# A nanobody against a DksA/TraR zinc finger protein

The target is a DksA/TraR C4-type zinc finger domain-containing protein from Burkholderiales. The sequence used may represent a single domain of it.

Target sequence: MSATLHPDPGLLATGVVHVDELKARLLARARELMAQDAVLRERLASQQSVTTNTFVAGTEGACATEADDEVIALLRHEQDELRAVQDALTRLAEGTYGACLECDEPIGAMRLSVLPEAALCVGCQGMAEHRAGHQASR

The site is a helical surface that mixes leucine, methionine and alanine side chains with charged and polar ones. The binder is a nanobody, which meets this surface with its three variable loops (CDR1 to CDR3) and part of its framework.

Starting design: QVQLVESGGGLVQPGGSLRLSCAASGFTFSRSIMNWYRQVPGQGLEWVTSILPAGITIYADSVKGRFTVSRDNPKSTVSLQMNSLKPEDTGVYYCMAWETDPSYPDHWGQGTQVTVSS

Residues are numbered sequentially along each chain, not by an antibody convention. All structures and effects on binding described here are computed, and none has been measured. Each step alters the incumbent, meaning the best design so far, and is compared with it.

## Step 1: Isoleucine 58 to valine

Changing isoleucine 58 to valine makes predicted affinity fall sharply. In the starting design, this CDR2 residue rests against the target's Arg31, whereas the variant cannot be placed reliably. Valine is just one carbon smaller, which suggests that nonpolar reach matters here. The change is dropped.

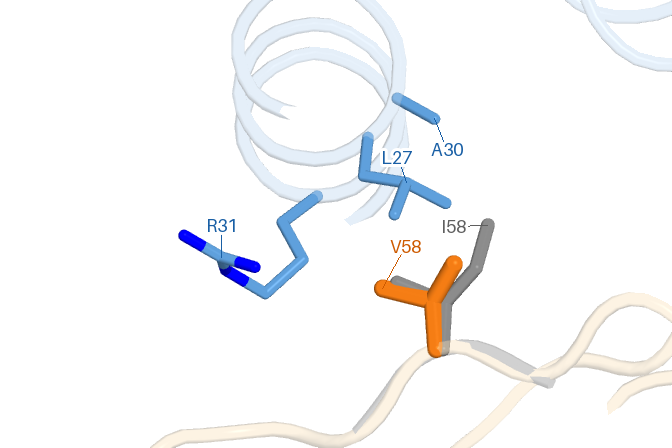
Isoleucine 58 to valine, overlaid on the earlier pose, with the old side chain gray, the new one orange and target residues Leu27, Ala30 and Arg31 blue. Dashes in these pictures mark polar contacts in a single prediction; the text counts only contacts that most of the models share.

## Step 2: Isoleucine 58 to leucine

With isoleucine 58 changed to leucine, the design ranks about the same. Leu58 keeps the contact with target Arg31 and also reaches Leu27 and Ala30, while the binder's Tyr37 picks up target Met34. Leucine preserves the hydrocarbon volume that valine reduces, a plausible reason for its tolerance. The added contacts bring no clear advantage, and Ile58 stays.

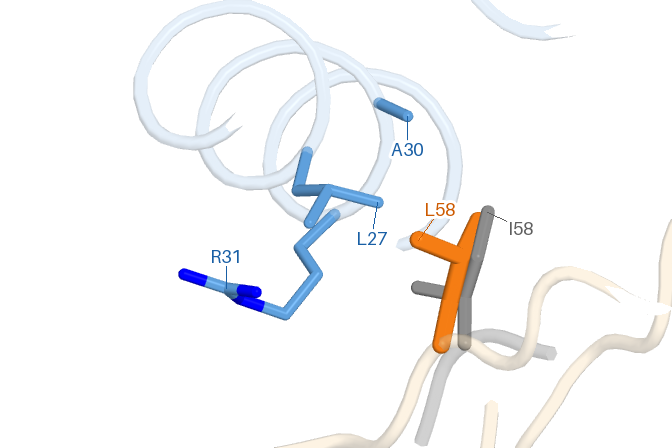
Isoleucine 58 to leucine, beside target Leu27, Ala30 and Arg31.

## Step 3: Leucine 52 to glutamate, aspartate 106 to glutamine

Leucine 52 to glutamate and aspartate 106 to glutamine together give a far poorer predicted binder. In the incumbent, Leu52 lies against target Gln86 and Leu89, and the binder's Asp106 forms a salt bridge with target Arg41. The variant has no dependable pose and is discarded. Putting charge into a nonpolar contact could be costly, as could removing an ion pair, but the effects cannot be separated.

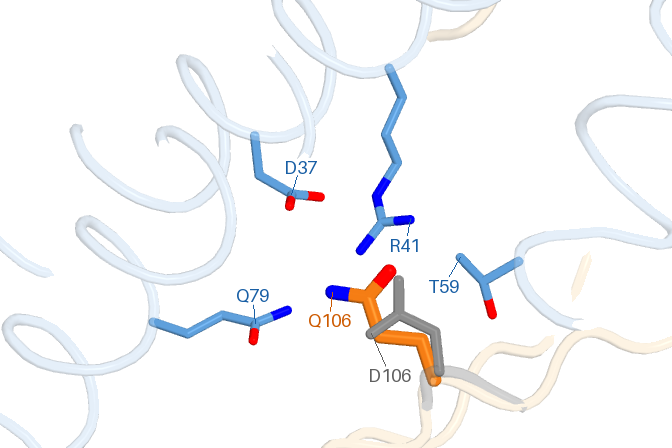
Aspartate 106 to glutamine, overlaid on the earlier pose, near target Asp37, Arg41 and Gln79.

## Step 4: Isoleucine 58 to valine, tryptophan 98 to phenylalanine

When isoleucine 58 to valine is paired with tryptophan 98 to phenylalanine, computed binding goes down steeply. The incumbent's Trp98, in CDR3, lies against target Gln79 and Leu82; the variant's placement is uncertain. Since Val58 alone causes a large loss, this step says little about the smaller ring. Neither change is kept.

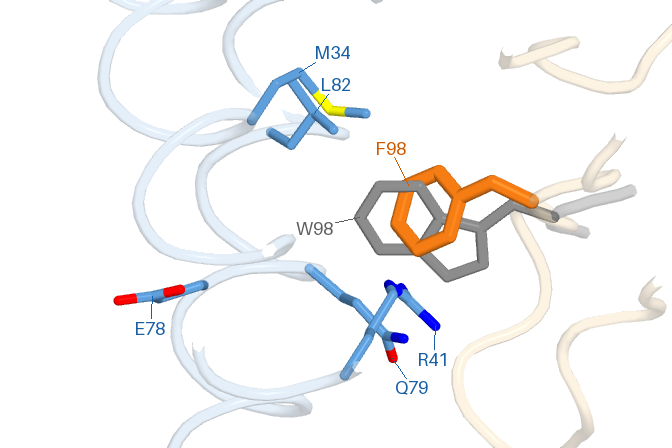
Tryptophan 98 to phenylalanine, among target Met34, Gln79 and Leu82.

## Step 5: Serine 50 to tyrosine, tryptophan 98 to aspartate

The design ranks far worse on changing serine 50 to tyrosine and tryptophan 98 to aspartate. The binder's Ser50 only grazes target Met34, and tyrosine demands much more room. Aspartate replaces the broad ring facing target Leu82 with a small charged group. Either could be harmful, and no trustworthy pose emerges to distinguish them. The incumbent stands.

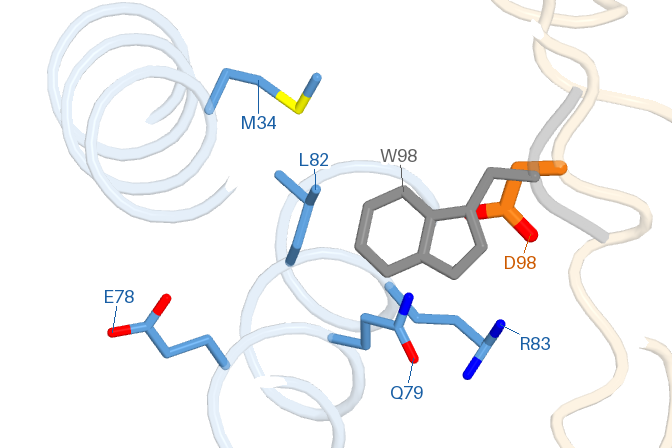
Tryptophan 98 to aspartate, with target Gln79, Leu82 and Arg83.

## Step 6: Serine 50 to glycine

Serine 50 to glycine, made alone, produces a large fall in predicted affinity. The faint contact with target Met34 disappears. Elsewhere, the binder's Leu45 loses its packing against target Arg41, and its Trp98 gains contact with target Asp37. These shifts suggest that serine helps to seat the binding face, since its own contact hardly explains the loss. Ser50 is retained.

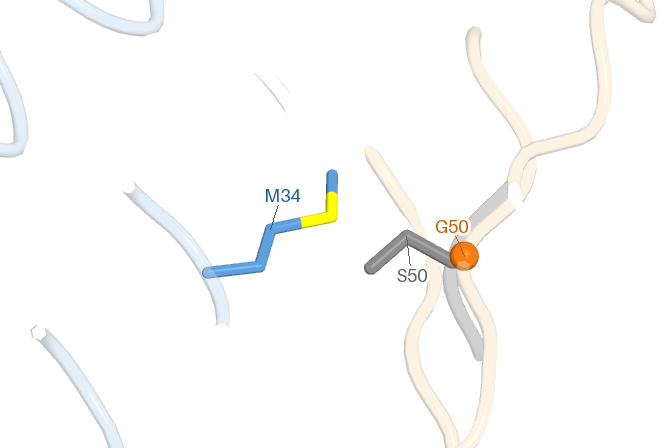
Serine 50 to glycine, next to target Met34.

## Step 7: Tryptophan 98 to glutamine

Changing tryptophan 98 to glutamine yields a much poorer predicted binder. The ring that meets target Gln79 and Leu82 is gone, and the complex can no longer be modelled with confidence. This step isolates position 98, where a flexible polar side chain apparently cannot replace a broad aromatic surface. Trp98 stays.

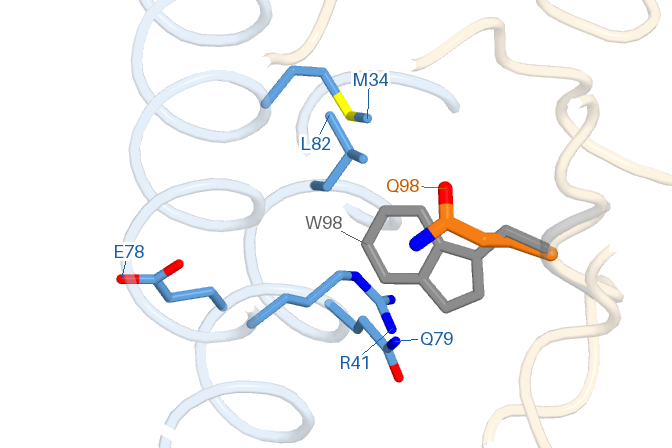
Tryptophan 98 to glutamine, superimposed on the earlier pose, near target Met34, Gln79 and Leu82.

## Step 8: Proline 53 to isoleucine, aspartate 106 to glutamate

With proline 53 changed to isoleucine and aspartate 106 to glutamate, predicted affinity rises. Pro53 has no consistent partner, whereas Ile53 reaches target Gln86. Glu106 preserves the salt bridge to target Arg41 on a longer side chain, and the binder's Ile58 gains contact with target Ala30. Added packing or a more comfortable ion pair could account for the gain. Both changes enter the incumbent.

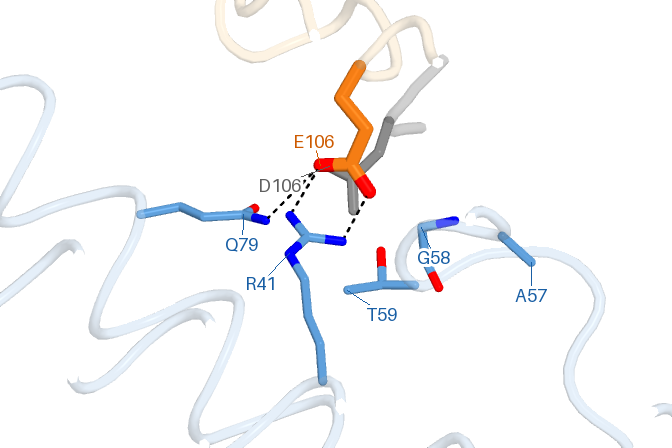
Aspartate 106 to glutamate, with target Arg41, Thr59 and Gln79.

## Step 9: Asparagine 35 to arginine, proline 102 to leucine

Asparagine 35 to arginine and proline 102 to leucine leave computed binding essentially level. Arg35 meets target Met34 more fully than asparagine does, but brings a positive charge close to target Arg41. The binder's Leu102, like the proline, only brushes target Arg83. Other contacts are both gained and lost, so the effects may cancel. The incumbent is unchanged.

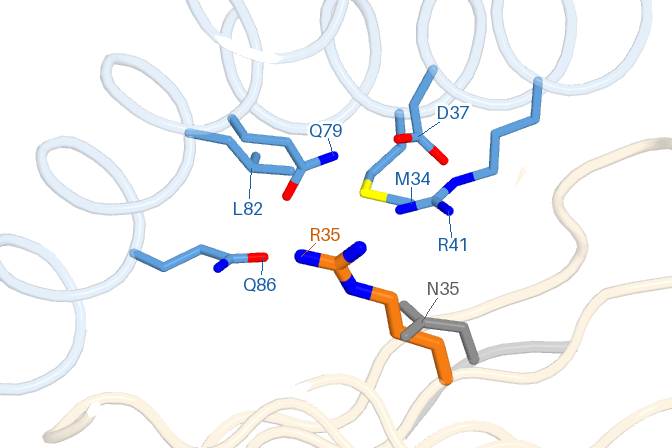
Asparagine 35 to arginine, among target Met34, Asp37 and Arg41.

## Step 10: Isoleucine 33 to tyrosine

Changing isoleucine 33 to tyrosine gives a better predicted binder. Ile33, in CDR1, simply leans on target Gln86. Tyrosine keeps that contact and adds hydrogen bonds to the target backbone at Gln86 and Asp87, and to the side chains of Asp87 and Thr90. A ring tipped with a hydroxyl seems well matched to this polar stretch of helix.

Elsewhere, binder residues Leu52, Ile56 and Trp98 gain contact with target Leu89, Ala93 and Arg83, respectively. The binder's Ile53 leaves target Gln86, and its Thr100 loses a backbone hydrogen bond with target Arg83. Tyr33 is carried forward.

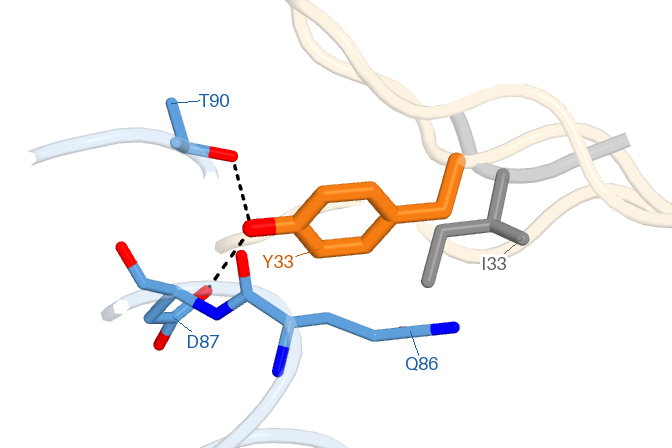
Isoleucine 33 to tyrosine, beside target Gln86, Asp87 and Thr90.

## Step 11: Tyrosine 104 to glycine

Predicted affinity holds steady when tyrosine 104 is changed to glycine. The tyrosine makes only glancing contact with target Arg83. Gly104 forms a backbone hydrogen bond with that arginine, while the binder's Pro102 loses its packing against it. The loop appears to trade one interaction for another, and the incumbent keeps Tyr104.

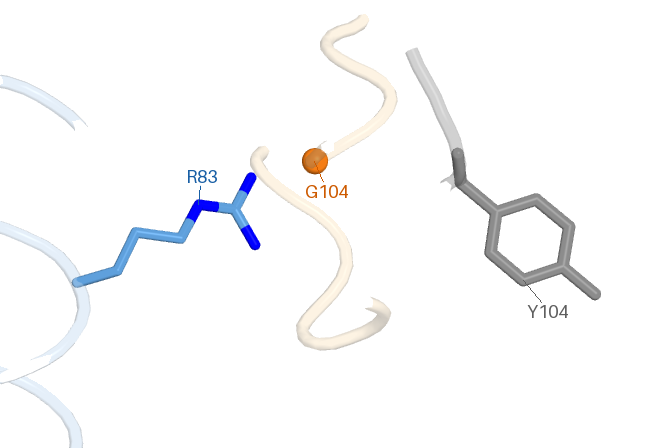
Tyrosine 104 to glycine near target Arg83, with the old binder overlaid on the new pose.

## Step 12: Alanine 54 to glycine, serine 103 to proline

On changing alanine 54 to glycine and serine 103 to proline, computed binding goes up. Direct contacts do not explain it: before and after, position 54 only skims target Ala93 and position 103 has no stable partner. Around target Arg83, the binder's Tyr104 takes over packing from Pro102, and its Glu99 loses a backbone hydrogen bond. Glycine frees a backbone and proline restricts it, so the shape of either loop may be responsible. The pair joins the incumbent.

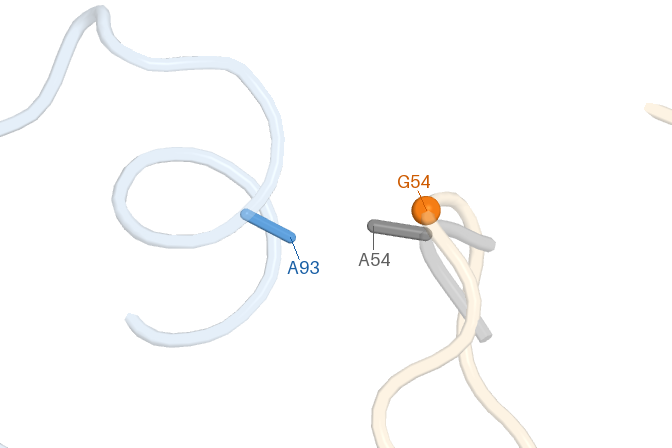
Alanine 54 to glycine, next to target Ala93.

## Step 13: Isoleucine 53 to phenylalanine

Isoleucine 53 to phenylalanine makes no appreciable difference to the ranking. Ile53 by now rests against target Thr90, and phenylalanine does the same. The binder's Leu45 gains contact with target Ala38, while its Tyr33 loses the hydrogen bond to the backbone of target Asp87. Extra bulk seems to offer little, and Ile53 remains.

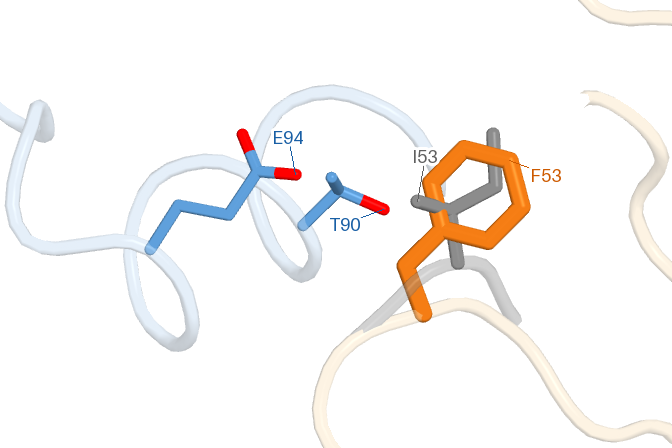
Isoleucine 53 to phenylalanine, with target Thr90 and Glu94.

## Step 14: Isoleucine 56 to glutamate, isoleucine 58 to aspartate

Changing isoleucine 56 to glutamate and isoleucine 58 to aspartate sends predicted affinity sharply down. Both acids find salt bridges, Glu56 with target Lys23 and Asp58 with target Arg31. However, position 56 gives up its packing against target Leu89 and Ala93, and the binder's Ile53 parts from target Thr90. The ion pairs probably fail to repay the lost nonpolar contact and the cost of drawing charges out of water. Both isoleucines stay.

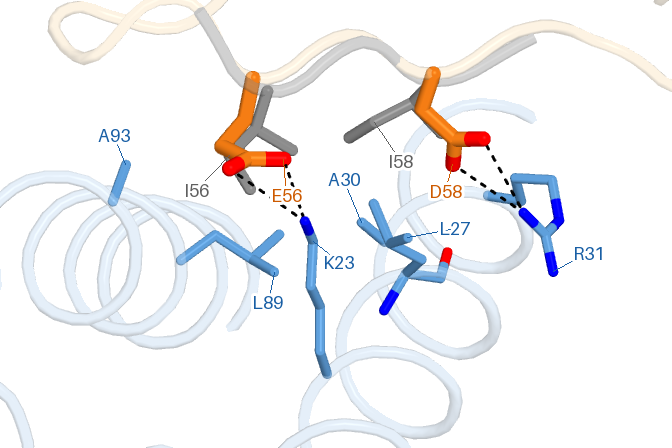
Isoleucine 56 to glutamate and isoleucine 58 to aspartate, with target Lys23, Arg31, Leu89 and Ala93.

## Step 15: Glycine 54 to serine, tyrosine 59 to phenylalanine

The variant combining glycine 54 to serine with tyrosine 59 to phenylalanine ranks worse. Position 54 still has only marginal contact with target Ala93, as does position 59 with target Arg31. The contacts therefore offer no explanation, and neither change can be singled out. Both are set aside.

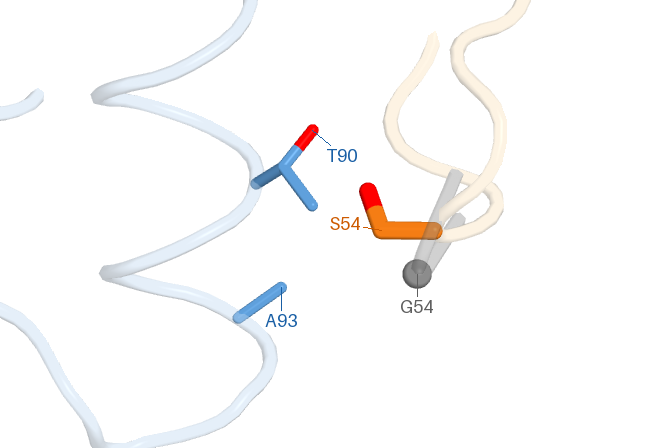
Glycine 54 to serine, near target Thr90 and Ala93.

## Step 16: Tyrosine 33 to arginine, serine 50 to tyrosine

Tyrosine 33 to arginine, together with serine 50 to tyrosine, makes a far poorer predicted binder. Arg33 packs and hydrogen bonds with target Gln86 and forms a salt bridge with Asp87, but lacks tyrosine's bonds to the target backbone and Thr90. The binder's Tyr50 lies against target Met34 and Gln86. Lost hydrogen bonds or crowding at position 50 may outweigh the new contacts. The incumbent stands.

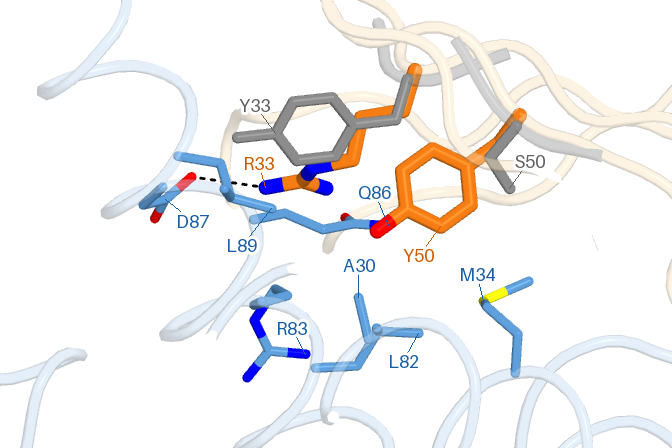
Tyrosine 33 to arginine and serine 50 to tyrosine, among target Met34, Gln86 and Asp87.

## Step 17: Glycine 54 to phenylalanine, tyrosine 59 to glutamate

With glycine 54 changed to phenylalanine and tyrosine 59 to glutamate, computed binding stays about the same. Phe54 reaches target Thr90 and Glu94, where glycine only skims Ala93. The binder's Glu59, like the tyrosine, hardly engages target Arg31. Position 54 can evidently hold a large residue in this pairing, although the changes may offset each other. Neither is adopted.

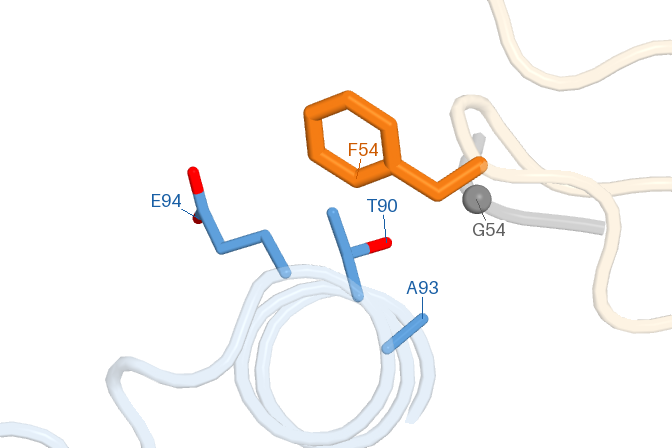
Glycine 54 to phenylalanine, beside target Thr90, Ala93 and Glu94.

## The resulting design

The best design overall is the incumbent from step 12, which ranks far better than the start and has a confidently predicted interface. It carries isoleucine 33 to tyrosine, proline 53 to isoleucine, alanine 54 to glycine, serine 103 to proline and aspartate 106 to glutamate.

Final design: QVQLVESGGGLVQPGGSLRLSCAASGFTFSRSYMNWYRQVPGQGLEWVTSILIGGITIYADSVKGRFTVSRDNPKSTVSLQMNSLKPEDTGVYYCMAWETDPPYPEHWGQGTQVTVSS

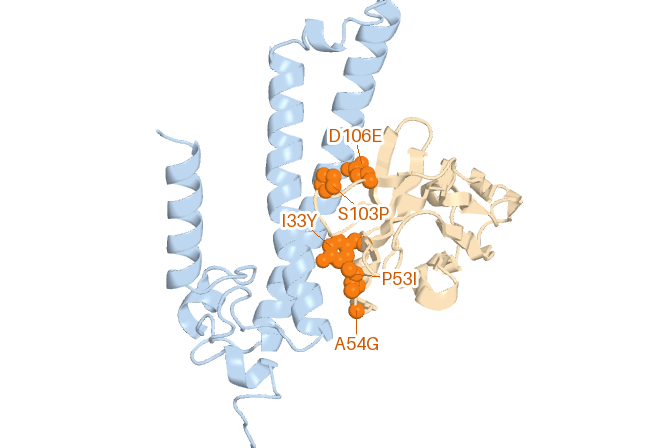
The whole final complex, with the target pale blue, the binder pale orange and side chains that differ from the start as orange spheres.

## What this target wants from a binder

The predictions favor tyrosine at binder position 33, hydrogen bonding to target Gln86, Asp87 and Thr90; this is the only gain traced to a single change. They also favor tryptophan at 98, against target Gln79, Leu82 and Arg83. In CDR2, nonpolar side chains at 52, 53 and 56 cover the target from Gln86 to Ala93, while isoleucine or leucine at 58 meets target Arg31. Serine is preferred at binder position 50 despite its slight contact.

The favored design keeps an acid at 106, paired with target Arg41. Its Glu106, Ile53, Gly54 and Pro103 are supported only as members of paired changes. Framework residues Tyr37, Leu45, Trp47, Asp61 and Trp108 complete the modelled interface along the target from Arg31 to Glu42, but no step tests them.

The predictions argue against valine at binder position 58, glycine at 50 and glutamine at 98. Less directly, they disfavor combinations that put acids in place of the nonpolar residues at 52, 56, 58 or 98, or tyrosine at 50. On this surface, a new salt bridge is not expected to make up for lost packing or well-placed hydrogen bonds.